Nanobody design against a Methanomicrobiales plasmid stabilization system protein

The target is a plasmid stabilization system protein from Methanomicrobiales, or possibly one domain of it.

Target sequence: MFNILIEKRAEKFLKKLPIKSRRIIVEKILELKNNPFPGENKEKIFCPKPPEVYRLHISRSYTVFYIINIDDHLVKIEKIITIEGAHKDYSRR

Starting nanobody, numbered sequentially along the chain: DVQLQESGGGSVQAGGSLTLSCTASGLDASFYIMGWYRQAPGKERELIATITSGGSTTYKDSVQGRFIITRDNTGDNTKSTVTLQMNRLKPEDTAVYYCNTEDVISNKQTWGQGTRVTVSS

Modelled complex:
């Protein structure tokens, strides 16, 4: 079972959401404790250098980006975006 | 600062039932896993049951099927009440039961003051 770490940018995103949406997303994130690896709604994103990044699709509305540290049994939640926000990704800032 | 208010407990004969309640406030309930631990004299504190804000539960094997954890969050998400229904109680269930919250973001835990449960044979 993995521990979850929610990065500040993801935390801020969650706190701006309506309560119902926030509960749904947090519940889906907590499911990563049991299995963070690729499957339905979960996929690895190609990265030329480590660490490998994964994404979790939630309710066709949100995408959660995360990193798996197997040795530490840790899933780090890096960023959450809406589908609309995927076209306006400013993660370089 | 999370505040916990526990209630319930007491003494009952084997085979009886008791209900524990715990209300957490001063939190965003979406980010907290809640549950109960118990500690009998001379033993280590052990996890009994947990419940997420979304309602997913876990149980220690020895209480599975006898104990039922439920959770109700207020509409503004600032309070959460967790209830542990303890059925078919055995003398081995005698312990102090502690309400617990775990912050998913920080992994910090907050503990209640403890509620004594005594089961007589």
């Amino acid at each position: 079972m993995f521990n979850i770490l929610i990065e500040k940018r993801a935390e801020k995103f969650l706190k701006k959401l309506p309560i119902k949406s926030r509960r749904i997303i947090v519940e889906k994130i907590l499911e990563l404790k049991n299995n963070p690896f690729p499957g339905e709604n979960k996929e690895k994103i190609f990265c030329p250098k480590p660490p490998e990044v994964y994404r979790l699709h939630i309710s066709r509305s949100y995408t959660v980006f995360y990193i798996i540290n197997i040795d530490d049994h840790l899933v780090k939640i890096e960023k959450i975006i809406t589908i609309e926000g995927a076209h306006k990704d400013y993660s370089r800032r | 600062d999370v505040q916990l208010q526990e209630s319930g407990g007491g003494s009952v004969q084997a085979g009886g039932s008791l209900t524990l309640s715990c209300t957490a406030s001063g939190l965003d309930a979406s980010f907290y896993i809640m549950g109960w631990y118990r500690q009998a004299p001379g033993k280590e504190r052990e996890l009994i049951a947990t419940i997420t804000s979304g309602g997913s539960t876990t149980y220690k094997d020895s209480v599975q099927g006898r104990f039922i954890i439920t959770r109700d969050n207020t509409g503004d998400n600032t309070k959460s009440t967790v209830t542990l229904q303890m059925n078919r109680l055995k003398p081995e269930d005698t312990a102090v039961y502690y309400c617990n919250t775990e912050d998913v973001i920080s992994n910090k835990q907050t503990w209640g003051q403890g509620t004594r449960v005594t089961v007589s044979s």

All structures and binding effects here are computed predictions, not experimental measurements.

Round 1 tries S30E/F31D in CDR1, and the variant is predicted to bind far worse than the start. Binder S30 rests against target R22, while binder F31 sits among target L14, K15, R22 and V26. The variant has no reliable modelled placement. Replacing a well-packed aromatic ring with a small charged group is a plausible cause, though the two mutations are not separated.

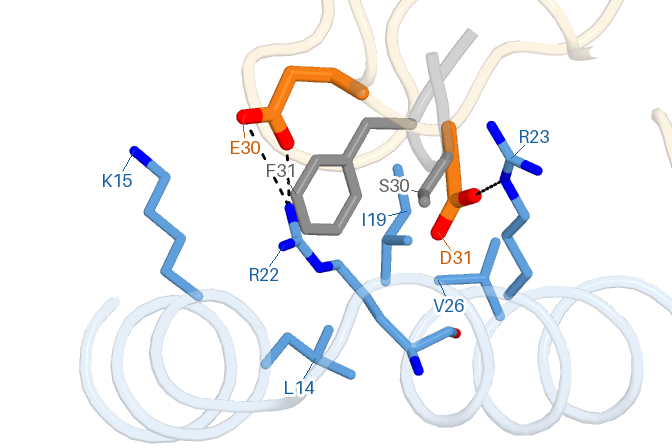
S30E/F31D near target L14, K15, R22 and V26, with old side chains gray, new ones orange and target residues blue. Dashes in these pictures mark polar contacts in a single prediction; only those that persist from model to model count as bonds in the text.

In round 2, S53R/V104T gives a much poorer predicted binder. Binder S53 in CDR2 only grazes target R23, and V104 in CDR3 leans on target L30. The new complex is too uncertain to interpret, but arginine could repel target R23, and threonine brings a hydroxyl to a nonpolar contact.

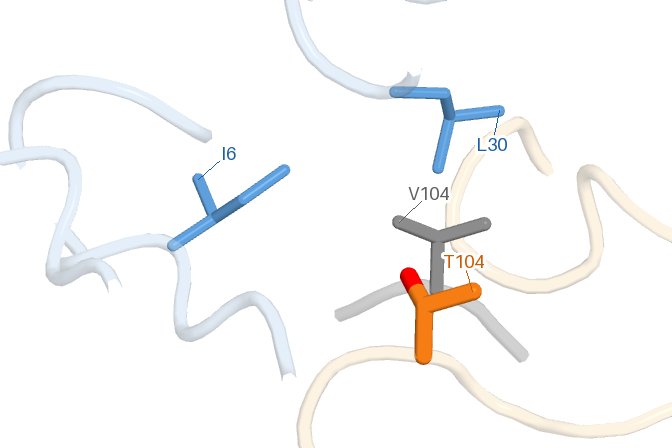
V104T overlaid on the earlier complex, beside target I6 and L30.

Round 3 makes S56T in CDR2, which is predicted to be harmless but no improvement. Both side chains have a hydroxyl and hydrogen-bond to target E27, so the extra methyl seems to add little. The start remains the best design so far.

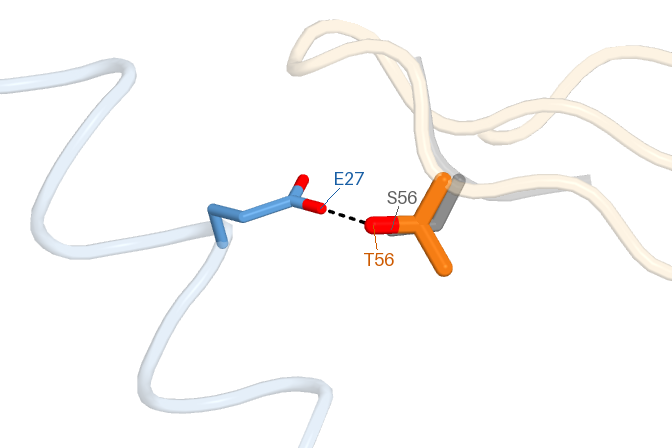
S56T beside target E27.

F31L/I105Y, in round 4, is expected to hurt badly. It alters the binder's ring among the target's helical residues along with CDR3 residue I105, which touches target I6 and E11. No dependable complex emerges. Leucine may fill the ring's space poorly, or tyrosine may be too bulky.

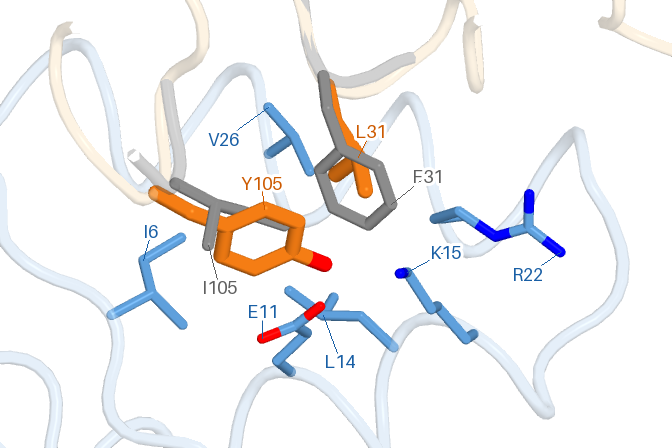
F31L/I105Y with target I6, E11, L14, K15, R22 and V26.

Round 5 brings I105L/N107H to CDR3, and the result is a better predicted binder. Binder L105 keeps the isoleucine's contacts with target I6 and E11. Whereas N107 hardly reaches target I4, H107 hydrogen-bonds to its backbone. This new hold on a target strand may explain the gain, although neither mutation is tested alone. The variant becomes the best design so far.

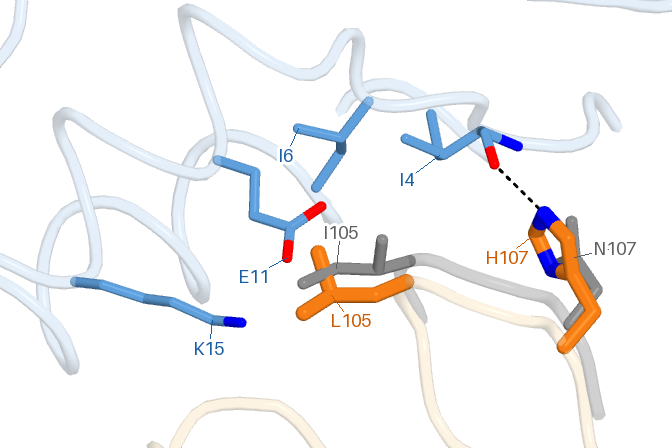
I105L/N107H near target I4, I6, E11 and K15.

With D28W/S30Y in round 6, the nanobody is predicted to bind much worse. In CDR1, D28 forms a salt bridge with target R22, and S30 lies against target R22 and R23. The variant cannot be placed with confidence. Two large rings remove the negative charge and may also crowd the helix.

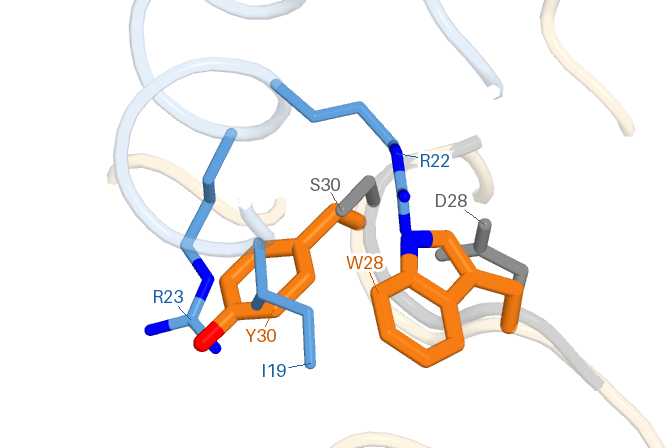
D28W/S30Y overlaid on the earlier complex, near target I19, R22 and R23.

Round 7 combines S56T/V104A, which is predicted to be very harmful. Binder T56 still bonds to target E27, but A104 only brushes target I4 and L30, giving up valine's packing on the latter. Binder T52 also loses target L30, and the G54 backbone loses its hydrogen bond to target E27. Since S56T alone made little difference earlier, the shortened side chain at 104 is the likelier cause.

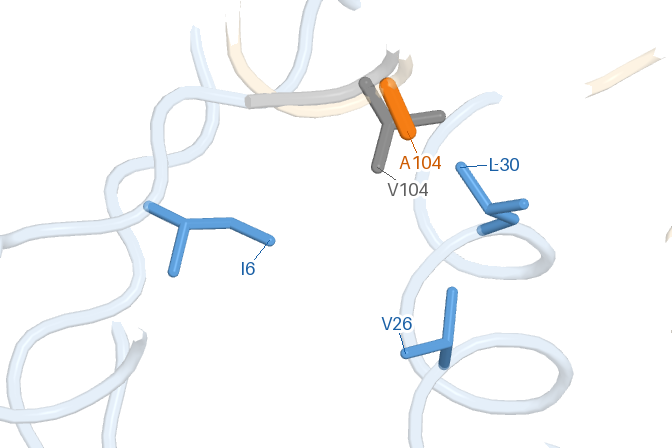
V104A with target I6, V26 and L30.

In round 8, the CDR3 pair E102F/L105R is predicted to be helpful. Binder R105 gives up leucine's contact with target I6 but stays against target E11 and forms a salt bridge with it, despite the like charge of target K15 nearby. Binder F31 and V104 now pack against target I6, and V104 trades its contact with target L30 for a backbone-to-backbone hydrogen bond with I6. Binder position 102 has no lasting target contact before or after, so its contribution is unclear. Both mutations carry forward into the best design so far.

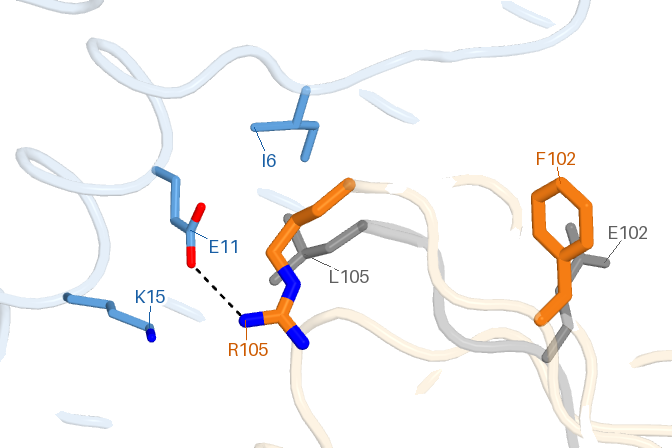
E102F/L105R, with target I6, E11 and K15 drawn.

Round 9 tests F31I/R105D and yields a far poorer predicted binder. The binder loses the ring that touches target I6, L14, K15, R22 and V26, and gains an acid where arginine paired with target E11. With no trustworthy complex to inspect, lost packing and charge repulsion are both possible explanations.

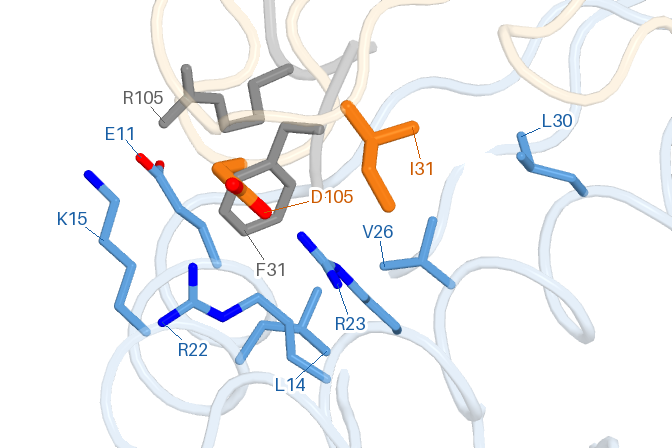
F31I/R105D near target E11, L14, K15, R22 and V26.

G54L in CDR2, the mutation in round 10, is expected to hurt considerably. Binder G54 makes only slight contact with target E27, whereas leucine lies against target R23, I24 and E27. Binder T52 gains packing on E27 too, while the backbone of framework T74 loses a hydrogen bond to target R23. The added contacts do not explain the drop; the loop may need glycine's small size or backbone freedom.

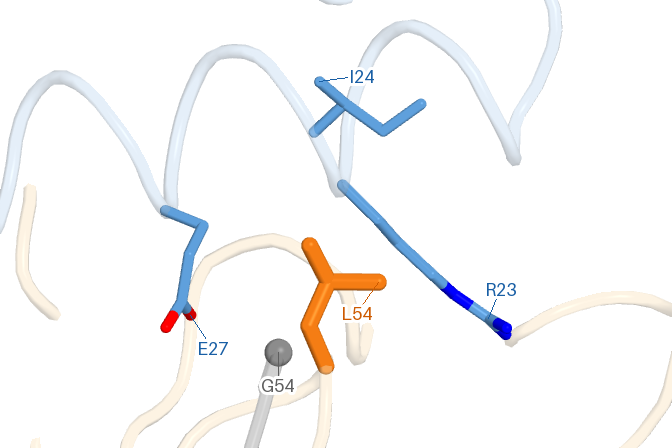
G54L beside target R23, I24 and E27.

Round 11 tries S30T, and the variant is predicted to bind about as well as the best design so far. Threonine extends the binder's contact from target R22 to R23 and V26, but the wider footprint brings no clear benefit, and the mutation is not kept.

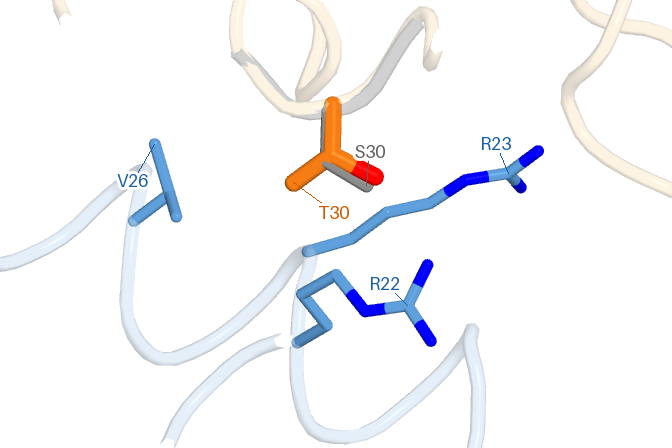
S30T with target R22, R23 and V26.

In round 12, S30F/S106D is predicted to be strongly harmful. Binder F30 spreads over target I19, R22, R23 and V26, while CDR3 position 106 only skims target L5 with either side chain. Binder F31 loses target K15, and both T52 and S56 lose their hydrogen bonds to target E27. The large ring may push neighboring contacts out of place, though the new aspartate could contribute.

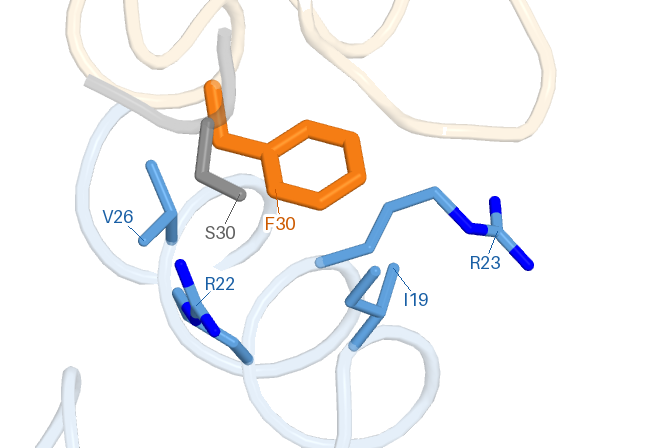
S30F against target I19, R22, R23 and V26.

Round 13 makes S30V, which is expected to help. Valine reaches target R23 and V26 as well as the R22 that serine touches. Binder S53 gains a hydrogen bond to target R23, while the binder's T74 backbone loses its own. Threonine has a similar shape and touches the same residues without a gain, suggesting that a fully nonpolar group better suits the target's valine and the hydrocarbon stems of its arginines. This is now the best design so far.

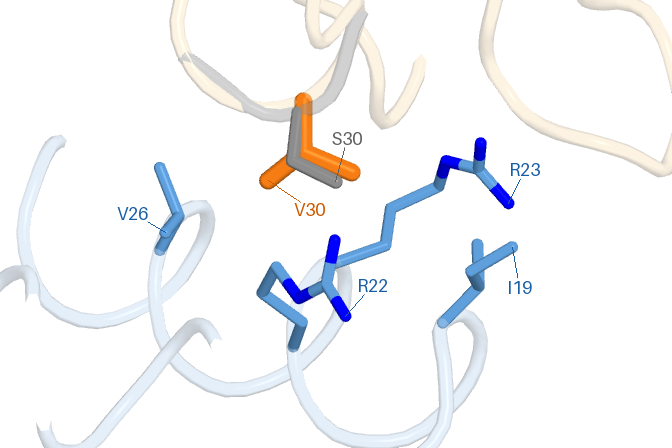
S30V near target I19, R22, R23 and V26.

With S53W in round 14, the design is predicted to bind far worse. Tryptophan lies against target R23 in place of serine's hydrogen bond. Elsewhere, binder F31 loses target V26, binder I33 loses target L30, and binder S56 no longer bonds to target E27. The bulky ring probably wedges CDR1 and CDR2 away from the helix.

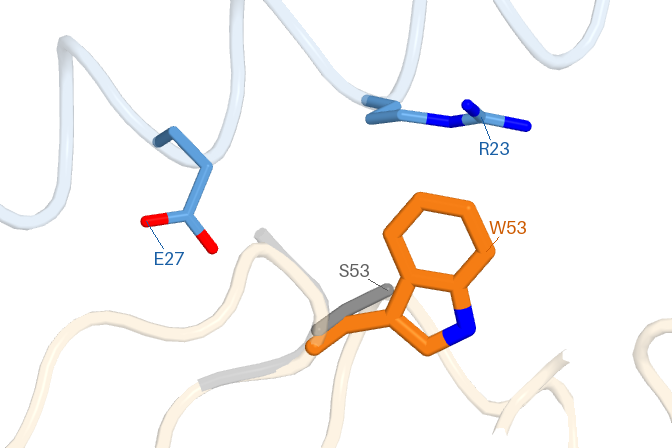
S53W beside target R23 and E27.

Round 15 introduces D28E and gives a poorer predicted binder. Glutamate keeps the salt bridge to target R22 and adds one to target K15, but binder F31 loses its contact with R22. The longer acid may disturb the ring's packing more than an extra exposed charge pair can repay.

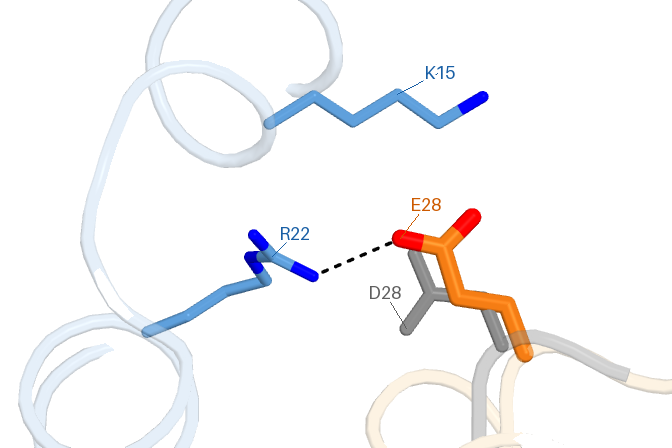
D28E with target K15 and R22.

D28W/T52H, in round 16, is expected to hurt severely. It removes the binder's acid facing target R22 and the CDR2 threonine that bonds to target E27 and touches target L30. The variant has no convincing modelled position, and either loss could be responsible.

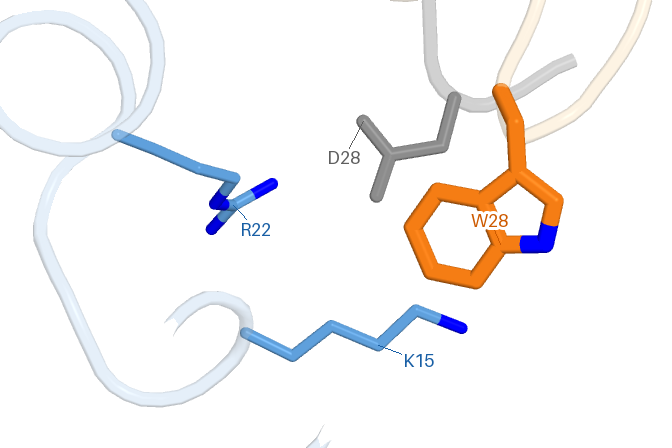
D28W overlaid on the earlier complex, near target K15 and R22.

In round 17, V30S/H107Q is predicted to bind worse. Binder S30 retreats to touching only target R22, and binder S53 loses its bond to target R23. Binder Q107 keeps histidine's hydrogen bond to the target I4 backbone and its contact with L5, but no longer packs against I4. Undoing round 13 could account for the decline by itself, leaving glutamine's effect uncertain.

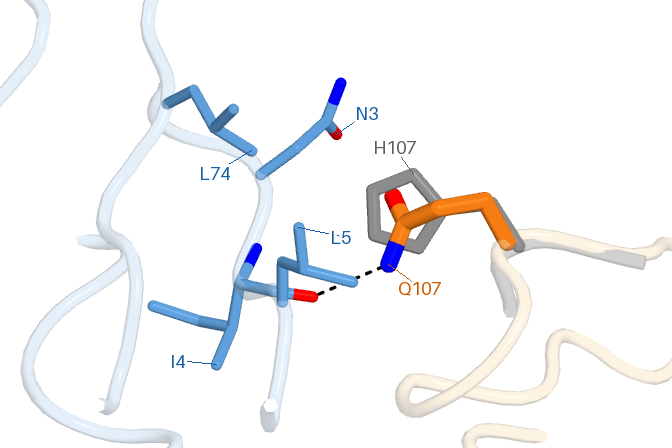
H107Q beside target N3, I4, L5 and L74.

Round 18 tries D28F/R105N, producing a much poorer predicted binder. The nanobody settles in a different orientation, with its F28 against target E11, L14 and K15 and its N105 hydrogen-bonded to the target I6 backbone. The salt bridges to target R22 and E11 are gone, which suggests that one or both help hold the earlier arrangement.

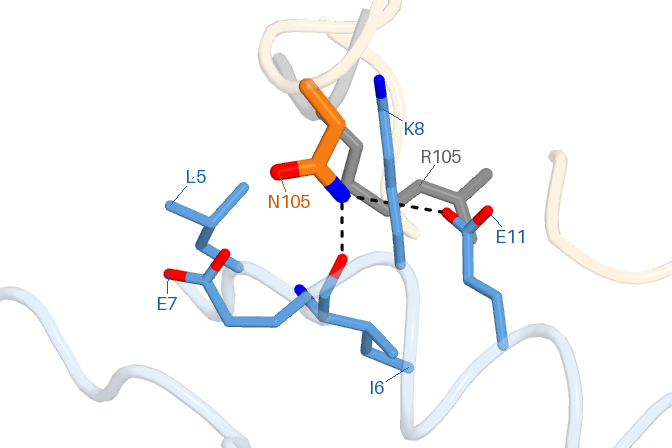
R105N near target L5, I6, E7, K8 and E11, with the previous binder overlaid on the new orientation.

The best design overall comes from round 13 and carries S30V/E102F/I105R/N107H relative to the start. It is predicted to bind far better than the starting nanobody, with a confidently modelled interface.

Final sequence: DVQLQESGGGSVQAGGSLTLSCTASGLDAVFYIMGWYRQAPGKERELIATITSGGSTTYKDSVQGRFIITRDNTGDNTKSTVTLQMNRLKPEDTAVYYCNTFDVRSHKQTWGQGTRVTVSS

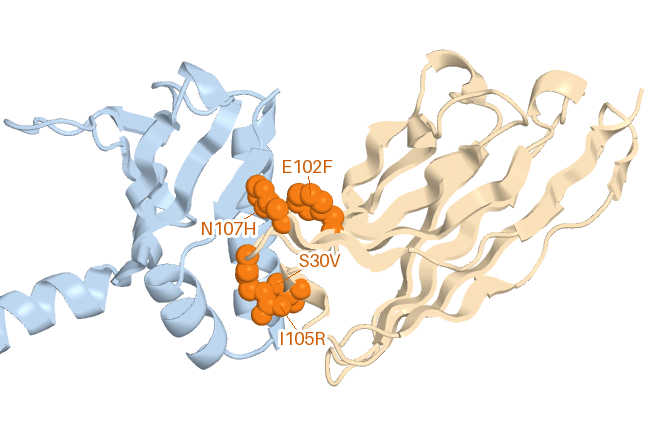
The final complex, with the target pale blue, the binder pale orange and side chains that differ from the start as orange spheres.

Against the target's helices, the predictions favor a short acid at binder 28 facing target R22, a compact nonpolar valine at 30, and phenylalanine at 31 among target I6, L14, K15, R22 and V26. Every variant lacking that phenylalanine fares much worse, though each also carries another mutation. CDR2 is best kept small, with hydroxyls at 52 and 56 and the G54 backbone bonding to target E27, and S53 bonding to target R23. Binder I33 and T52 cover target L30, while framework N77 touches target I19 and bonds to R23.

In CDR3, the predictions favor valine at 104 against target I6, arginine at 105 paired with target E11, and histidine at 107 bonding to the target I4 backbone, although the last two each arrive with a partner mutation. They argue against bulk at binder 53 and 54, and probably against aromatic rings at 28 and 30, shrinking 104 or putting an acid at 105. Extra contacts are a poor guide here when they come at the expense of the surrounding packing and hydrogen bonds.